The target was a thiol:disulfide interchange protein DsbD N-terminal domain-containing protein from Bacteroidota.

Target sequence: MSWGFQSTGIVLLMMLLAPSAWSQNHVSWSGQFDPTTQKIIITGVIDSTWHIYSPKTDAGLGPIALSIQLNEGKGAKKQGNARFSPEPEAYMDENFGGTVYIWEKEVTIYQKVKFPKTCKEIKVTINYMICDDTQCLPPIDVELDIPLNP

Starting minibinder sequence: NEALLFGWYQDDNTVHLRLKVRVGDDEYRVTVEYDLDSNTVLSVTVDDEDSPLKDEAVELAIARARELIEMYREQQRRQ

All structures and binding effects described here are predictions, and none was measured.

Variant L4I/R78L ranked far lower than the starting design, which remained the reference. In the binder's first strand, Ile4 lay against target Thr134 and Gln135 as Leu4 had, while helix position 78 had no lasting contact with either side chain. However, binder Leu5 lost target Pro138, and binder Trp8 lost its backbone hydrogen bond to target Gly62. Isoleucine's branch near the backbone may have disturbed the strand, although neither substitution was tested alone.

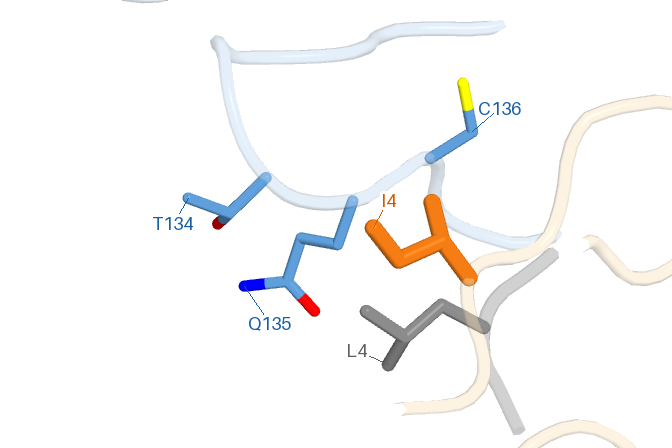
L4I beside target Thr134, Gln135 and Cys136, with the old side chain in gray, the new one in orange and target residues in blue. In every panel, a dashed line is a polar contact in that particular model; the text goes by what most predictions agree on, which may be fewer bonds.

L5W/Q79Y was predicted to impair binding severely. Binder Leu5 had rested against target Met129, Cys136, Leu137 and Pro138, with a backbone hydrogen bond to Cys136. The pose shifted, and Trp5 instead met target Asn95, Phe96, Cys131, Gln135 and Cys136, without that bond. At the binder's C-terminus, Tyr79 gave up the hydrogen bond from Gln79 to the target Asp141 backbone. The rearrangement suggested that tryptophan was too large for the leucine's site.

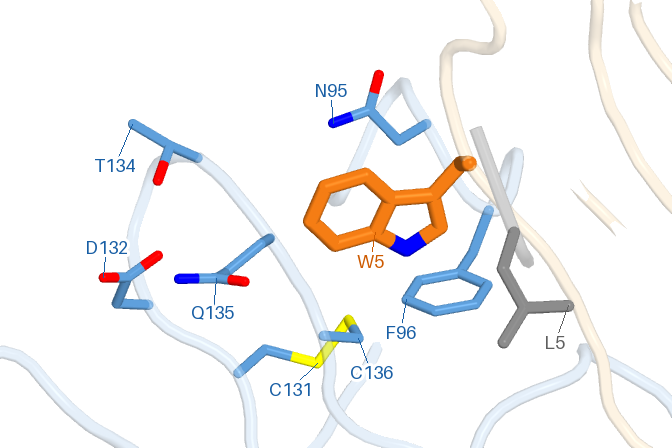
L5W, with the old binder laid onto the new pose, near target Asn95, Phe96, Cys131, Gln135 and Cys136.

With L5I alone, computed binding went down sharply. Of the leucine's target partners, Ile5 kept only Met129, and the backbone hydrogen bond to Cys136 disappeared. Binder Phe6 also lost target Asn95, and binder Trp8 lost target Gly62 and Met129. Since leucine and isoleucine are equal in size and both hydrophobic, this site appeared to depend on side-chain shape.

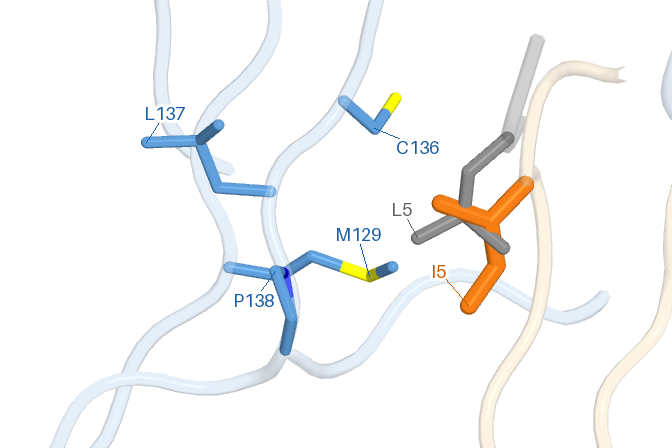
L5I with target Met129, Cys136, Leu137 and Pro138.

L4H/L68M was predicted to improve binding and became the reference. Binder His4 kept the contacts with target Thr134 and Gln135, and Met68, in the helix, stayed against target Pro138. Histidine may suit those polar neighbors, and flexible methionine may fit the proline ring more closely, but the unchanged contacts did not explain the gain or assign it to either substitution.

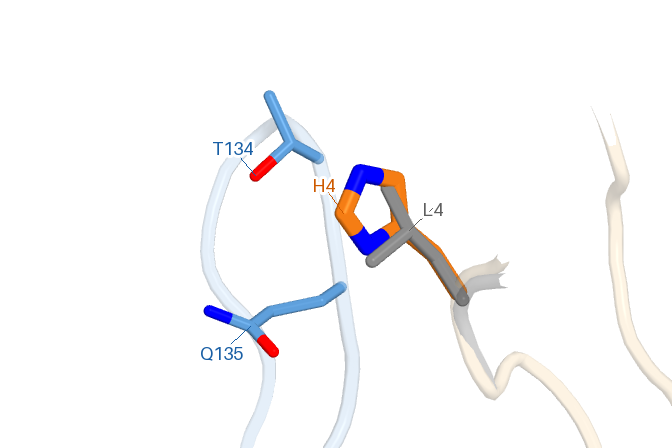
L4H next to target Thr134 and Gln135.

G7S/Q75Y ranked about level with the reference and was not kept. Binder Gly7 had grazed target Gly62, Phe96 and Met129, whereas Ser7 grazed only Gly62. In the helix, Gln75 had touched target Ile140 and hydrogen-bonded to the Pro139 backbone; Tyr75 lay along Pro138, Pro139 and Ile140 without that bond. Broader nonpolar contact may have offset the lost polar one.

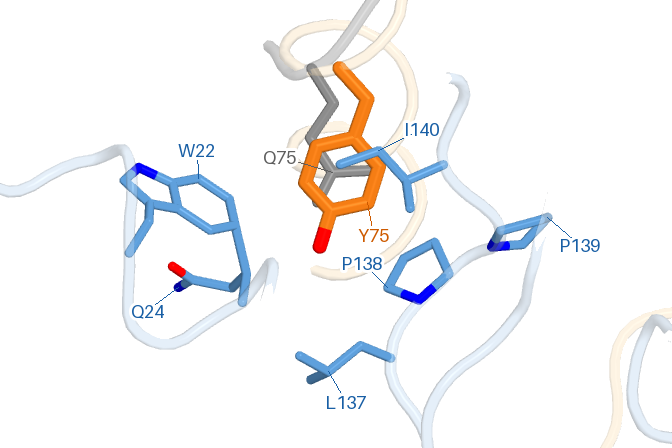
Q75Y with target residues including Pro138, Pro139 and Ile140.

Variant K20L/M68V was predicted to bind worse. Lys20, in the binder's second strand, had hydrogen-bonded to target Asn95, which Leu20 only brushed, and binder Arg29 lost its bond to the target Glu94 backbone. Val68 still reached target Pro138. The loss of polar contacts was a plausible cause, though the shorter side chain at position 68 could also have contributed.

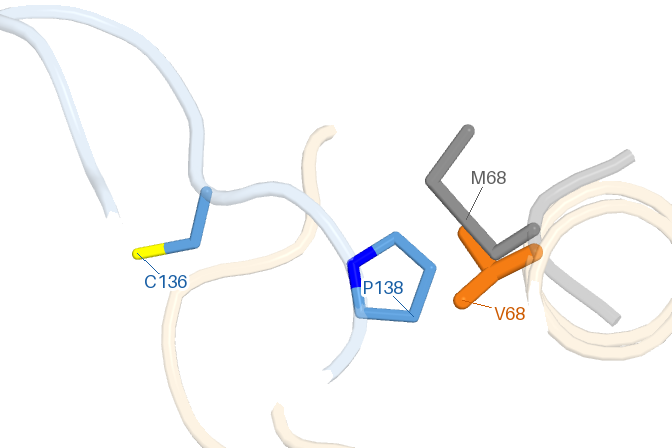
M68V near target Cys136 and Pro138.

F6I/Q75L was predicted to diminish binding. Binder Phe6 had contacted target Asn95 and Phe96, but Ile6 retained only Asn95. Leu75 could not replace the glutamine's hydrogen bond to the target Pro139 backbone and merely skimmed the surface, while binder His4 lost target Thr134. Both substitutions removed contacts, so either could have been responsible.

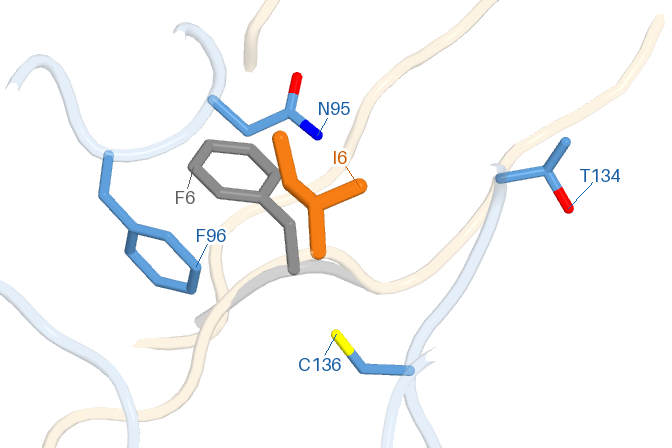
F6I with target Asn95, Phe96, Thr134 and Cys136.

G7N/V46I ranked higher, and both substitutions were carried forward. Where binder Gly7 had made only glancing contacts, Asn7 settled against target Phe96. Position 46, in the fourth strand, had no persistent target contact before or after. The gain came even though binder Leu5 lost target Met129 and binder Trp8 lost target Ile64. Asparagine may have filled space that glycine left open, but an indirect effect of Ile46 could not be excluded.

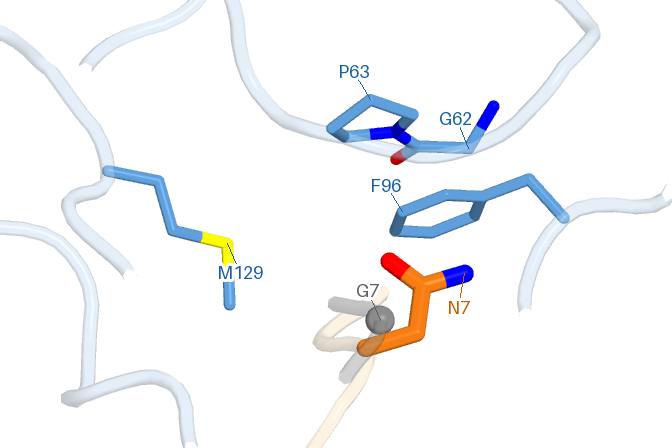
G7N among target Gly62, Pro63, Phe96 and Met129.

Q75N was predicted to boost binding and entered the reference. In the preceding reference, binder Gln75 had only brushed target Pro139, Ile140 and Asp141. Asn75 sat against Ile140 and hydrogen-bonded to the Asp141 backbone. Being one methylene shorter probably placed its amide better for this stretch of target backbone.

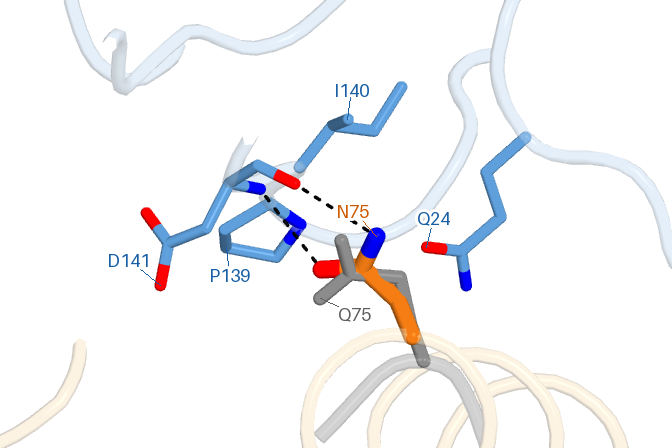
Q75N with target Gln24, Pro139, Ile140 and Asp141.

For F6M/E70K, computed binding went down. Binder Met6 touched target Asn95 as Phe6 had, and helix position 70 made no stable contact with either charge. Binder His4 gained a hydrogen bond to the target Thr134 backbone, while binder Arg29 lost its bond to the target Asn95 backbone. Together with F6I, this hinted that an aromatic ring suited position 6, although both came paired with another substitution.

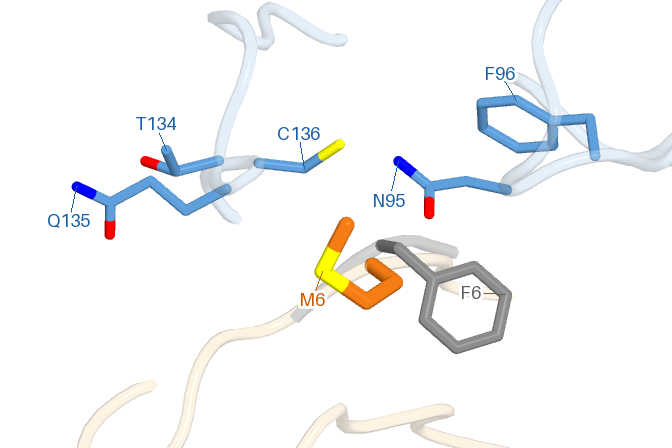
F6M near target Asn95, Phe96, Thr134, Gln135 and Cys136.

K20T/Q79Y left predicted binding essentially unchanged, and the reference stood. Binder Thr20 lost the lysine's hydrogen bond to target Asn95, and binder Asn7 lost target Gly62. Tyr79 exchanged the glutamine's hydrogen bonds to the backbone of target Asp141 and Glu143 for contact along Asp141, Val142 and Glu143. The ring's wider footprint may have compensated for the losses.

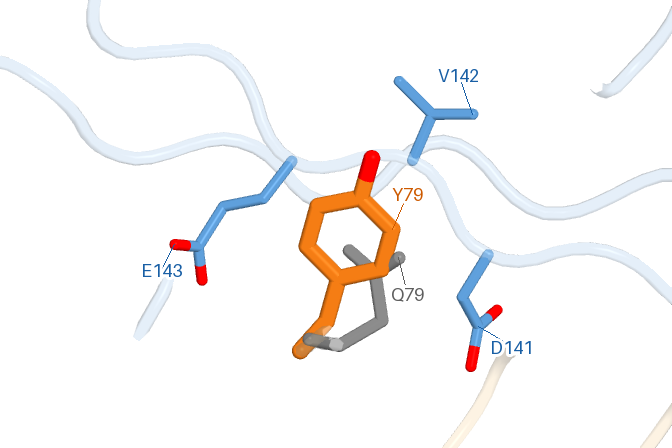
Q79Y alongside target Asp141, Val142 and Glu143.

Y9K ranked about the same as the reference and was not adopted. Binder Tyr9 had no consistent target contact, and Lys9 only grazed target Gly60. This position probably lay too far toward the edge of the interface for the new charge to matter.

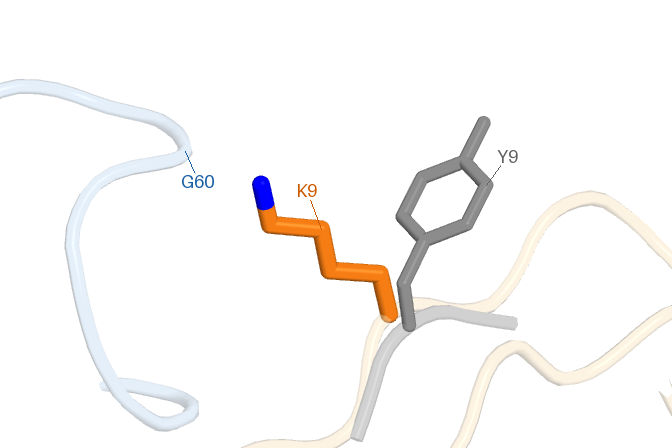
Y9K near target Gly60.

N7G/M71L was predicted to impair binding. Returning binder position 7 to glycine replaced contacts with target Gly62 and Phe96 by faint ones with Phe96 and Met129. Leu71 met target Pro138 as Met71 had, but other helix contacts fell away: binder Tyr72 lost target Pro139, and binder Asn75 and Gln76 lost their hydrogen bonds to target Asp141. The result was consistent with a useful role for Asn7, though M71L might also have unsettled the helix.

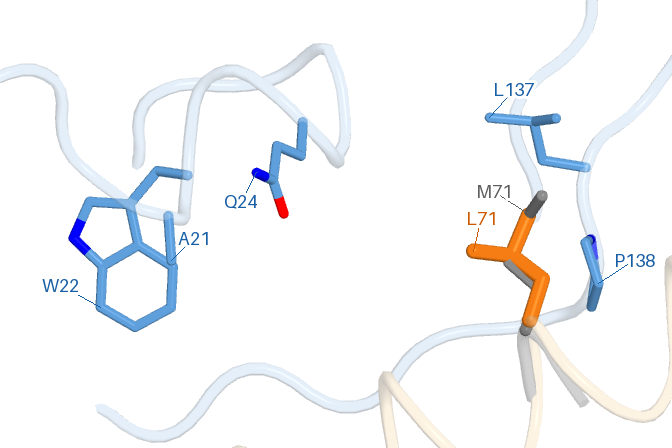
M71L with target Ala21, Trp22, Gln24, Leu137 and Pro138.

With F6Y, computed binding held roughly steady, so the reference kept Phe6. Binder Tyr6 preserved the contact with target Asn95 and added Phe96. Tolerance of tyrosine supported the idea that this position favored a ring, with no evident benefit from the hydroxyl.

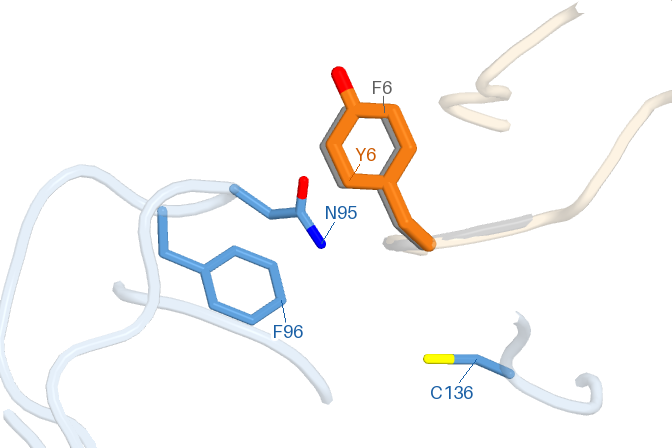
F6Y beside target Asn95, Phe96 and Cys136.

Variant E70D/R78L was predicted to bind about as well as the reference and was not retained. Neither acid at binder position 70 engaged the target steadily, and Leu78 lost only the arginine's marginal contacts with target Gln24 and Asn25. This tolerance pointed toward L4I as the cause of the earlier L4I/R78L drop, although the surrounding sequence differed.

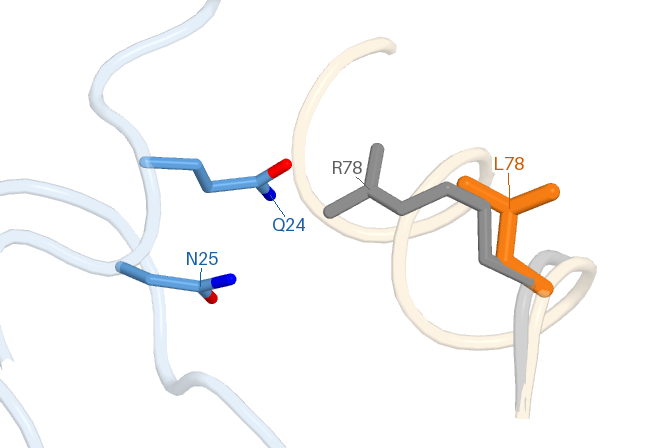
R78L near target Gln24 and Asn25.

W8T ranked far lower than the reference. Binder Trp8 had spanned target Met129, Pro138 and Pro139, whereas the Thr8 variant could not be placed reliably on the target, leaving its contacts unknown. A small, polar threonine was presumably unable to cover the nonpolar surface that the indole ring had buried.

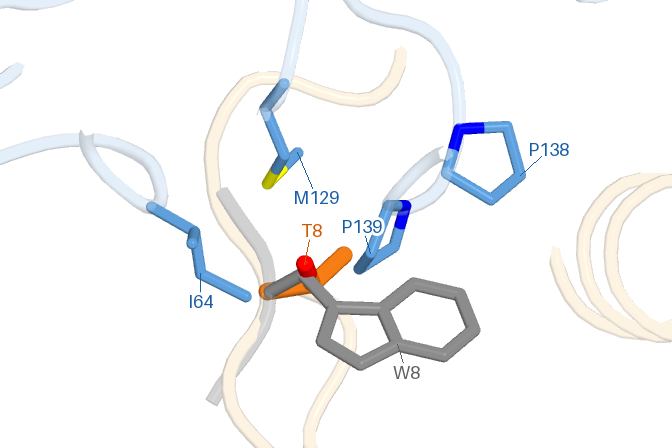
W8T, with the variant laid onto the earlier design's pose, among target Ile64, Met129, Pro138 and Pro139.

The best design overall carried L4H/G7N/V46I/L68M/Q75N. It ranked far higher than the starting design, and its interface was predicted with confidence.

Final sequence: NEAHLFNWYQDDNTVHLRLKVRVGDDEYRVTVEYDLDSNTVLSVTIDDEDSPLKDEAVELAIARAREMIEMYRENQRRQ

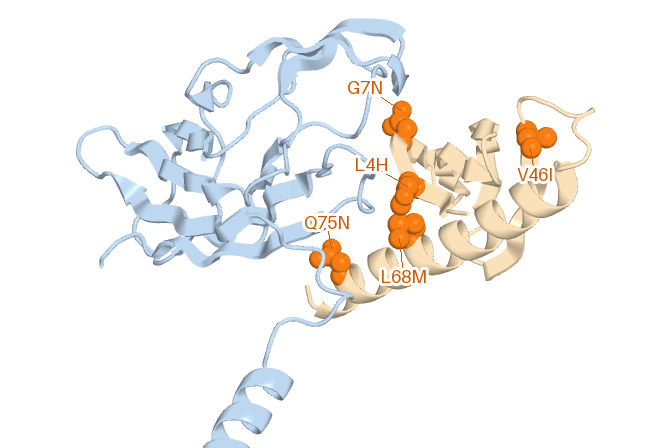
The whole final complex, with the target in pale blue, the binder in pale orange and side chains that differ from the start as orange spheres.

The predictions favored a binder whose first strand and helix converged on the nonpolar surface around target Pro138. On the strand, they called for leucine at position 5, with its backbone bonded to target Cys136, and a large aromatic, tryptophan, at position 8 over target Met129, Pro138 and Pro139. Phenylalanine or tyrosine suited position 6 beside target Asn95. Binder His4, by target Thr134 and Gln135, and binder Asn7, by target Gly62 and Phe96, accompanied gains, though neither was tested alone.

On the helix, the favored arrangement set binder Met68, Met71 and Tyr72 against target Pro138, followed by the amides of binder Asn75, Gln76 and Gln79 hydrogen-bonding to target Asp141. Asn75 gave the only gain traced to a single substitution. Binder Lys20 and Arg29 supplied hydrogen bonds to target Asn95, although the Lys20 bond was dispensable in the variant with Tyr79. Binder positions 9, 70 and 78 offered no gain with the residues tried.

The predictions argued most strongly against isoleucine at binder position 5 and threonine at position 8. With less certainty, because the substitutions came in pairs, they also disfavored tryptophan at position 5, isoleucine at position 4, a return to glycine at position 7 and removal of the aromatic ring at position 6.